# Designing a minibinder against Hcp

The target is the type VI secretion system secreted protein Hcp.

Target sequence: MDATLTLVGPHGPVRGGSGRPDGRGGGGIAVLDVRHTLNLSWDTATGRASGRRQHAPVVVTKEVDRSSPVLAQAWAQNLAFTTWTLEVFGVDGLGRRAPAYTLELRRAVVVQITLSAGHDAALPWEMVSFAYDRIVWTWPDGQVTASDDWASTP

Starting binder sequence: SPPGQPSPERLEWYQKNSPLFRELAALLELADKGEATDEQLERIGELALRLARKRKGYPDDTAFFYMTFFEAMNQVDEERKDRLDELLNQ

Every structure and binding outcome here comes from computation rather than measurement.

## The binder's loops and helix 4

Does P3W, in the binder's N-terminal loop, bring about stronger binding than that of the starting design?

Prediction: No, binding weakens greatly. Binder P3 rests against target A56, whereas the variant cannot be placed reliably on Hcp. With no dependable new contacts to inspect, the cause remains open.

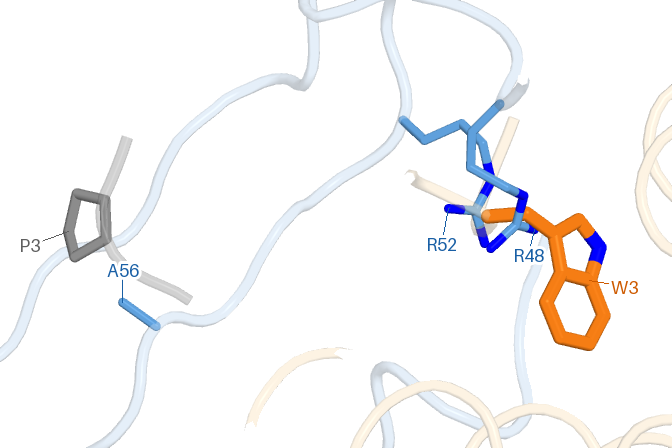
P3W overlaid on the earlier pose, with the old side chain gray, the new one orange and target R48, R52 and A56 blue. Only one of the repeated predictions is pictured each time, with dashes for its possible hydrogen bonds; a bond that most other predictions lack is treated as absent in the text.

Does A63F, in binder helix 4, do anything to binding at all?

Prediction: Yes, it weakens it sharply. The small binder A63 sits against target P57, and with phenylalanine no convincing complex forms. A likely reading is that the helix lies too close to Hcp here to admit a ring.

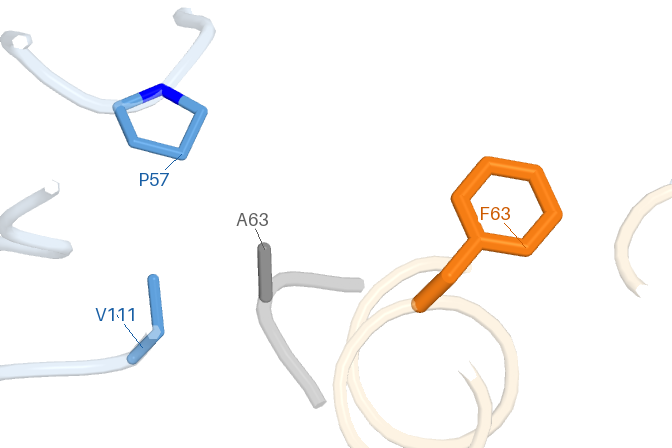
A63F overlaid on the earlier pose, beside target P57 and V111.

If R55Y were adopted in the loop before binder helix 4, would it be worth keeping?

Prediction: Yes, binding improves with it. Neither arginine nor tyrosine touches Hcp consistently, so direct contacts do not explain the gain. Elsewhere, binder D32 gains a salt bridge to target R52, while some packing against target T46 and R48 disappears. R55Y is carried forward in the running best.

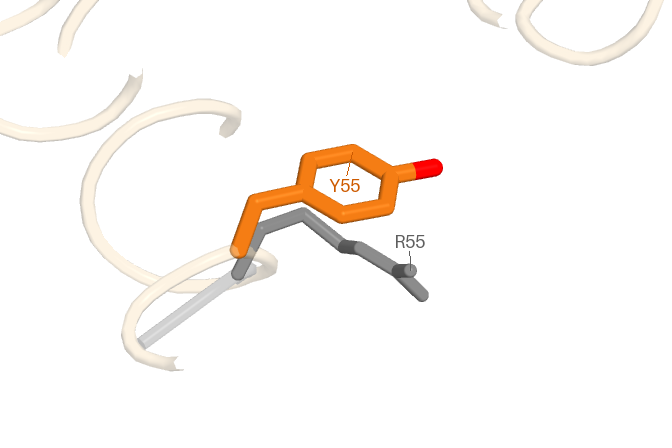
R55Y, with no target residue near enough to draw.

With R55Y in place, does P3W bring about stronger binding than that of the running best?

Prediction: No, binding stays about the same. Binder P3 meets target A56 and makes a backbone hydrogen bond to target Q54. Tryptophan spreads across target N39, Q54, H55 and A56 but loses that bond, perhaps an even trade. P3W is not kept, though its differing outcomes suggest that a substitution's effect depends on the surrounding sequence.

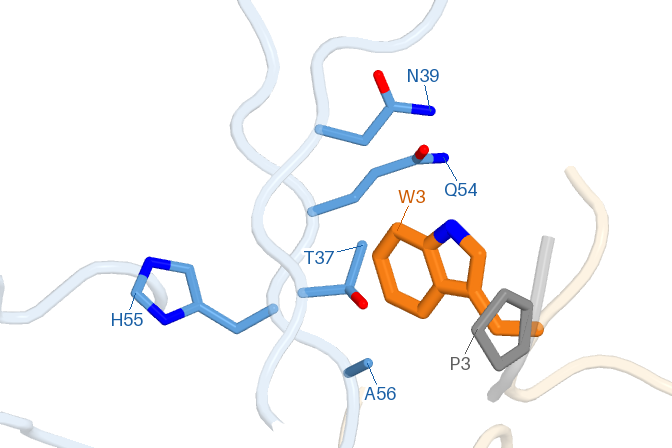
P3W beside target N39, Q54, H55 and A56.

Does Y66W, in binder helix 4, have any effect on binding?

Prediction: Yes, it weakens it severely. Binder Y66 lies over target strand residues V109 and V111, and the variant has no reliable docking arrangement. These nonpolar side chains seem to suit tyrosine's ring but may not accommodate the larger indole.

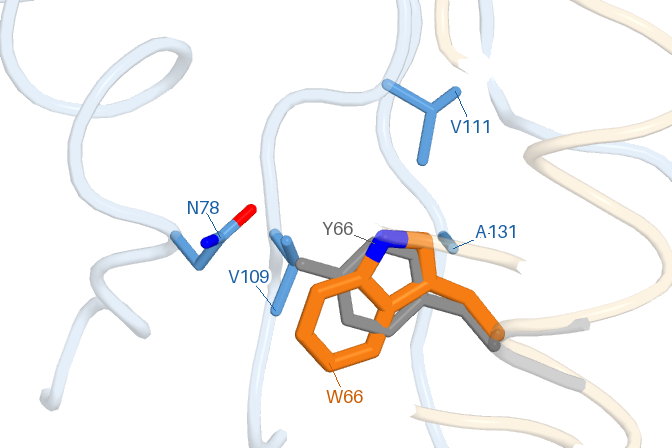
Y66W beside target N78, V109, V111 and A131.

Would G4V, in the binder's N-terminal loop, be worth keeping for binding purposes?

Prediction: Yes, binding improves. Binder G4 only grazes target Q54 and P57. Valine settles against target A56 and P57 and makes a backbone hydrogen bond to Q54. It plausibly covers this small nonpolar patch while restraining a flexible loop. G4V joins R55Y in the running best.

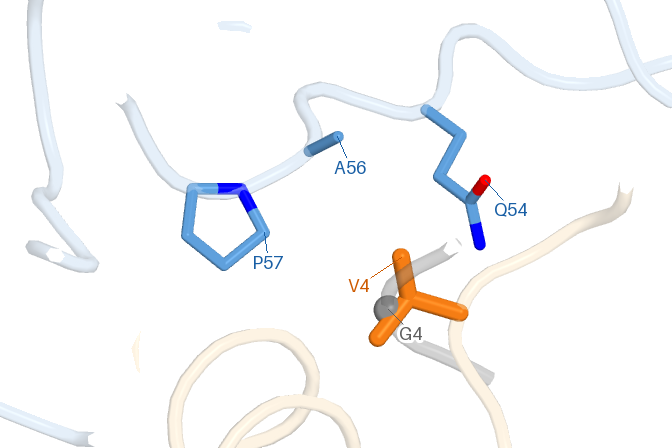
G4V beside target Q54, A56 and P57.

## Around target R107, W150 and N78

Does D85W, in binder helix 5, give stronger binding than the running best?

Prediction: No, binding becomes far weaker. Binder D85 forms a salt bridge with target R107, and the variant finds no credible fit. Tryptophan removes the complementary charge and adds bulk, either of which could be responsible.

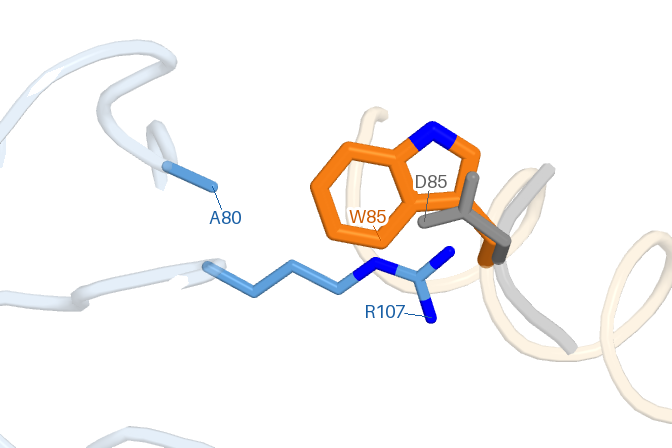
D85W beside target A80 and R107.

Does M67V, in binder helix 4, change binding at all?

Prediction: Yes, it weakens it greatly. Binder M67 reaches target Q54 and W150, while valine retains only W150. Binder V4 also loses its packing with target P57, and binder D32 its packing with target R48. The short, branched side chain apparently cannot fill methionine's space, and the disturbance may spread.

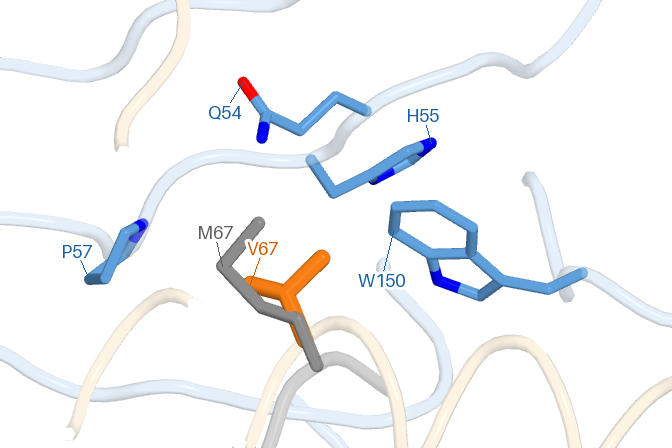
M67V beside target Q54, H55, P57 and W150.

If K56G were adopted in the loop before binder helix 4, would it be worth keeping?

Prediction: No, binding declines steeply. Binder K56 lies against target W75 and hydrogen-bonds to target N78 and the backbone of W75 and A76. Glycine has no side chain to supply these interactions, which probably explains why the variant lacks a dependable placement.

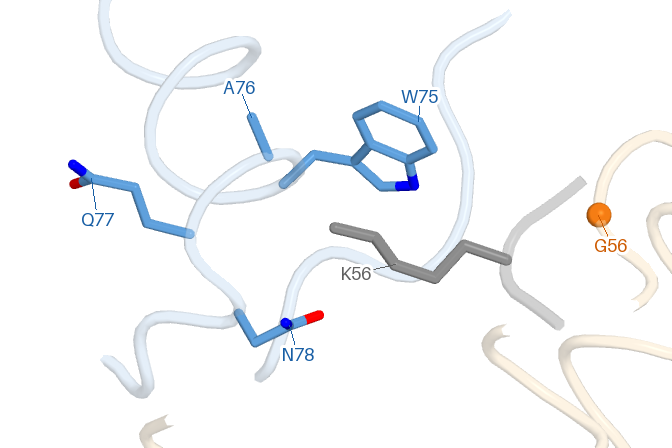
K56G beside target W75, A76, Q77 and N78.

Does R53K, in binder helix 3, bring about stronger binding than that of the running best?

Prediction: No, binding weakens. Both side chains are positive and both touch target N78, so the contacts leave the decline unexplained. Keeping the charge is evidently not enough here.

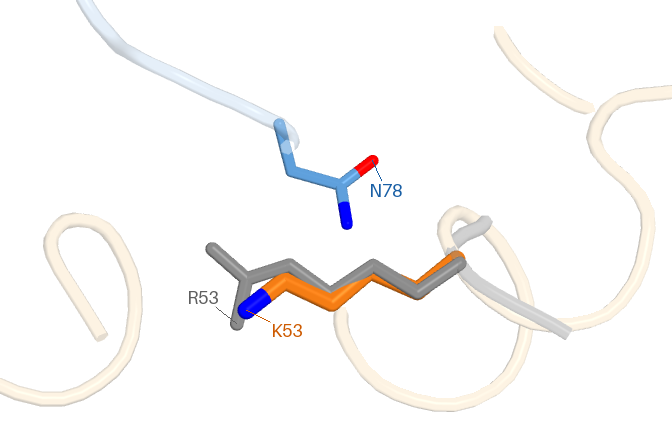
R53K beside target N78.

## The binder's N-terminus and helical body

Does S1F, at the binder's N-terminal tip, do anything to binding?

Prediction: Yes, it weakens it drastically. Binder S1 merely brushes target T37 and N39, yet with phenylalanine the complex cannot be modelled with confidence. Such light contacts do not account for so large an effect.

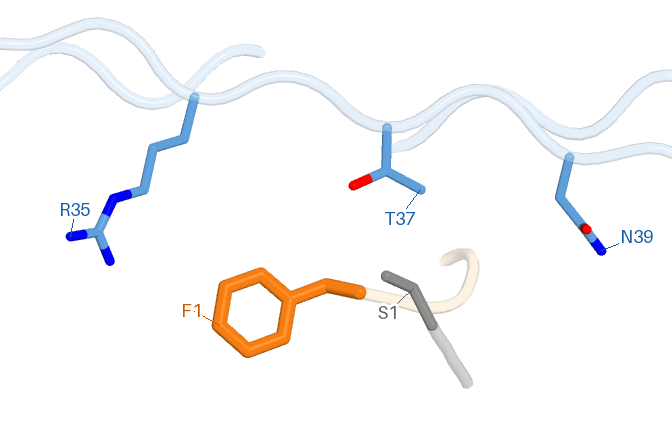
S1F beside target R35, T37 and N39.

Would R53K and D85L, in binder helices 3 and 5, be worth adopting together?

Prediction: No, binding declines greatly. The running best uses these positions to touch target N78 and form a salt bridge with target R107, while the variant has no trustworthy bound arrangement. R53K alone costs less, so losing the aspartate plausibly adds to the damage, in line with D85W.

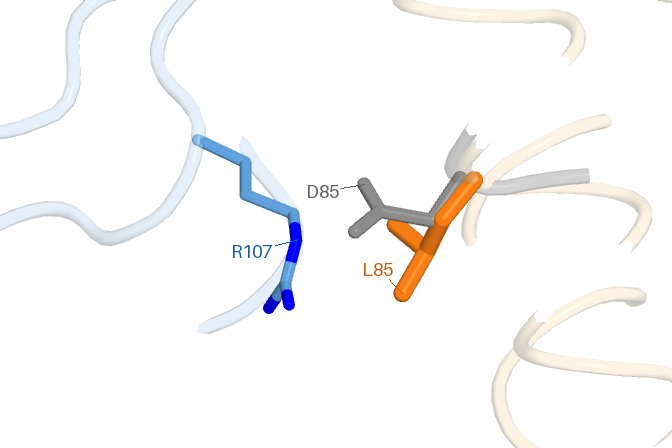
D85L beside target R107.

Does K56L, in the loop before binder helix 4, produce stronger binding than the running best?

Prediction: No, binding is much weaker, and no reliable complex emerges. Leucine could in principle replace lysine's nonpolar contact with target W75, but not its hydrogen bonds to target W75, A76 and N78. Together with K56G, this suggests that the site needs lysine's reach and polar tip.

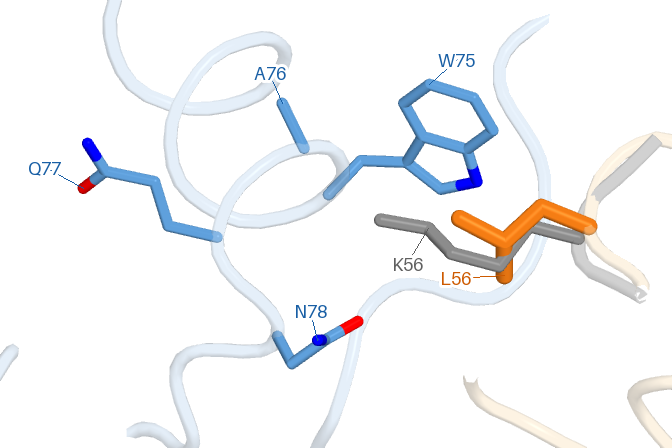
K56L overlaid on the earlier pose, beside target W75, A76, Q77 and N78.

Do R53Y and N74H, in binder helices 3 and 4, together affect binding at all?

Prediction: Yes, they weaken it. Tyrosine preserves the contact with target N78. Histidine touches target A151 and S152 but lacks asparagine's hydrogen bonds to the backbone of target D133 and D149. Binder F70 also loses its packing with target A131, and binder D32 with target R48. The missing bonds are a plausible cause, but neither substitution is tested alone.

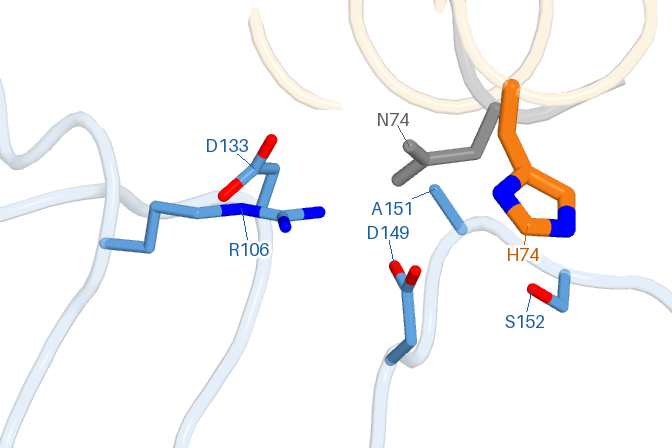
N74H beside target D133, D149, A151 and S152.

If M67L were adopted in binder helix 4, would it be worth keeping?

Prediction: No, binding falls sharply. Methionine fits against target Q54 and W150, whereas the leucine variant has no convincing position on Hcp. Since valine also does poorly, hydrophobicity alone seems insufficient, and the site may need a flexible, unbranched chain.

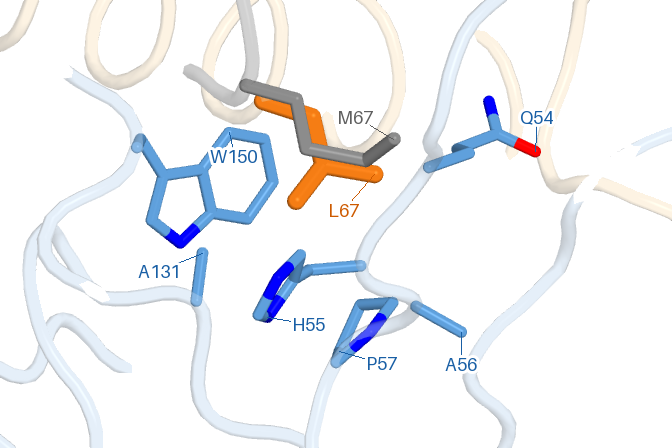
M67L beside target Q54, H55, P57, A131 and W150.

## The target's Q54 strand and C-terminal region

Do P3N and Q75N, in the binder's N-terminal loop and the loop after helix 4, bring about stronger binding than that of the running best?

Prediction: Yes, much stronger binding results. Binder N3 rests against target Q54, which proline only skims in the running best. Binder Q75 hardly reaches target A151, but N75 lies against target S152 and hydrogen-bonds to the backbone of A151 and to both the backbone and side chain of T153. Neighboring binder N74 shifts its bond from the backbone of target D133 to the side chain.

The shorter amide at binder position 75 may line up better with Hcp's C-terminal loop, although the gain cannot be assigned to either substitution alone. Both enter the running best.

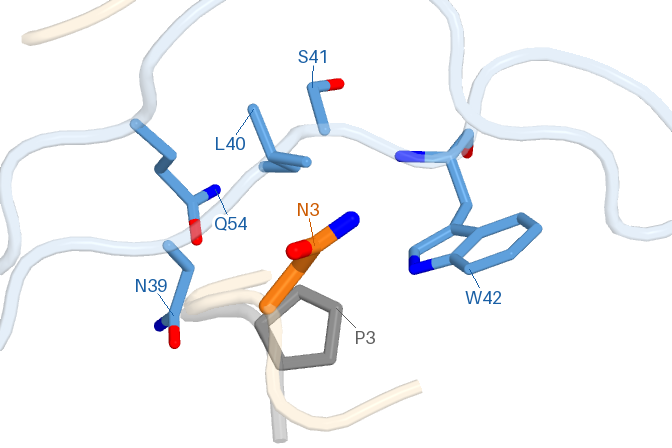
P3N beside target N39, L40, S41, W42 and Q54.

Do K56V and N75V, in the loops flanking binder helix 4, do anything to binding?

Prediction: Yes, they weaken it severely, leaving no dependable complex. Valine's side chain can reproduce neither lysine's hydrogen bonds to target W75, A76 and N78 nor asparagine's to target A151 and T153. The other substitutions at binder K56 suggest that its loss could suffice, so the cost of N75V is unknown.

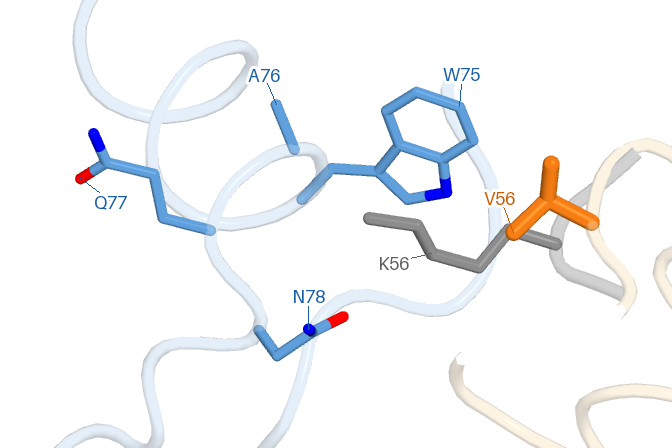
K56V overlaid on the earlier pose, beside target W75, A76, Q77 and N78.

Would F70Y and K81R, in binder helices 4 and 5, be worth keeping together?

Prediction: No, binding declines greatly, and the variant cannot be docked reliably. Binder F70 nestles among target R107, A131, Y132, D133 and W150, where an added hydroxyl may be hard to bury. Binder K81 lies near the positive target R106 and R107, and arginine retains that like charge. Either substitution, or both, could be responsible.

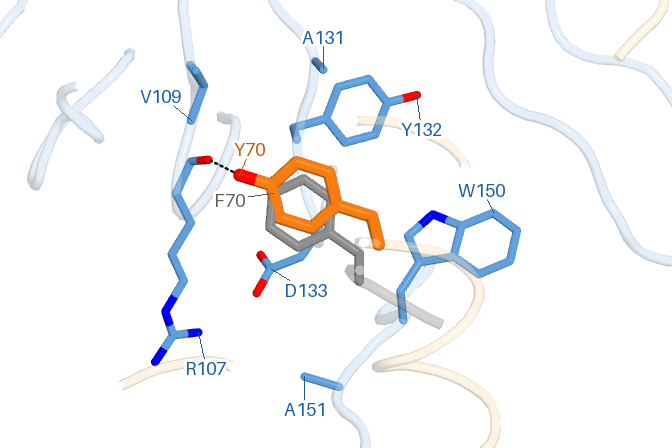
F70Y beside target R107, A131, Y132, D133 and W150.

## The whole interface

The best design overall carries P3N, G4V, R55Y and Q75N. Its complex is modelled with confidence, and it is predicted to bind far better than the starting design.

Final binder sequence: SPNVQPSPERLEWYQKNSPLFRELAALLELADKGEATDEQLERIGELALRLARKYKGYPDDTAFFYMTFFEAMNNVDEERKDRLDELLNQ

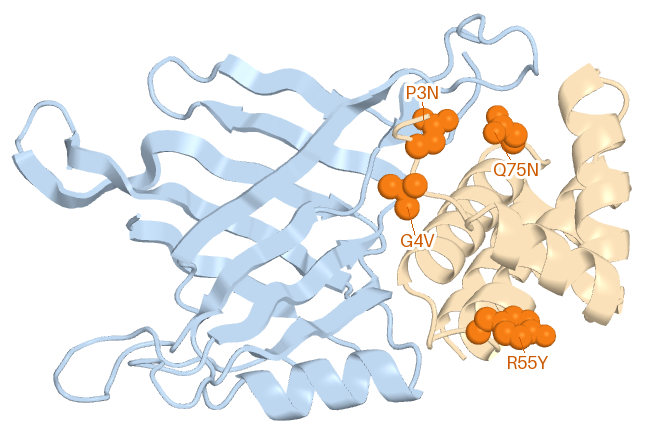
The final complex, with the target pale blue, the binder pale orange and side chains that differ from the start as orange spheres.

The predictions favor a closely fitted binder helix 4, with tyrosine at 66 over target V109 and V111, methionine at 67 against target Q54 and W150, and phenylalanine at 70 beside target Y132. Around it they favor polar anchors on the binder: lysine at 56 for target W75, A76 and N78, arginine at 53 beside target N78, aspartate at 85 for target R107, and asparagines at 74 and 75 for target D133 and the C-terminal loop.

They also favor valine at binder position 4 against target A56 and P57, asparagine at 3 and, for unclear reasons, tyrosine at 55. The preferences at binder positions 3, 70, 74 and 75 are less certain because they rest on paired substitutions.

The changes they discourage in the binder are added bulk at 1, 63 or 66, branched replacements for M67, and nonpolar replacements for K56 or D85.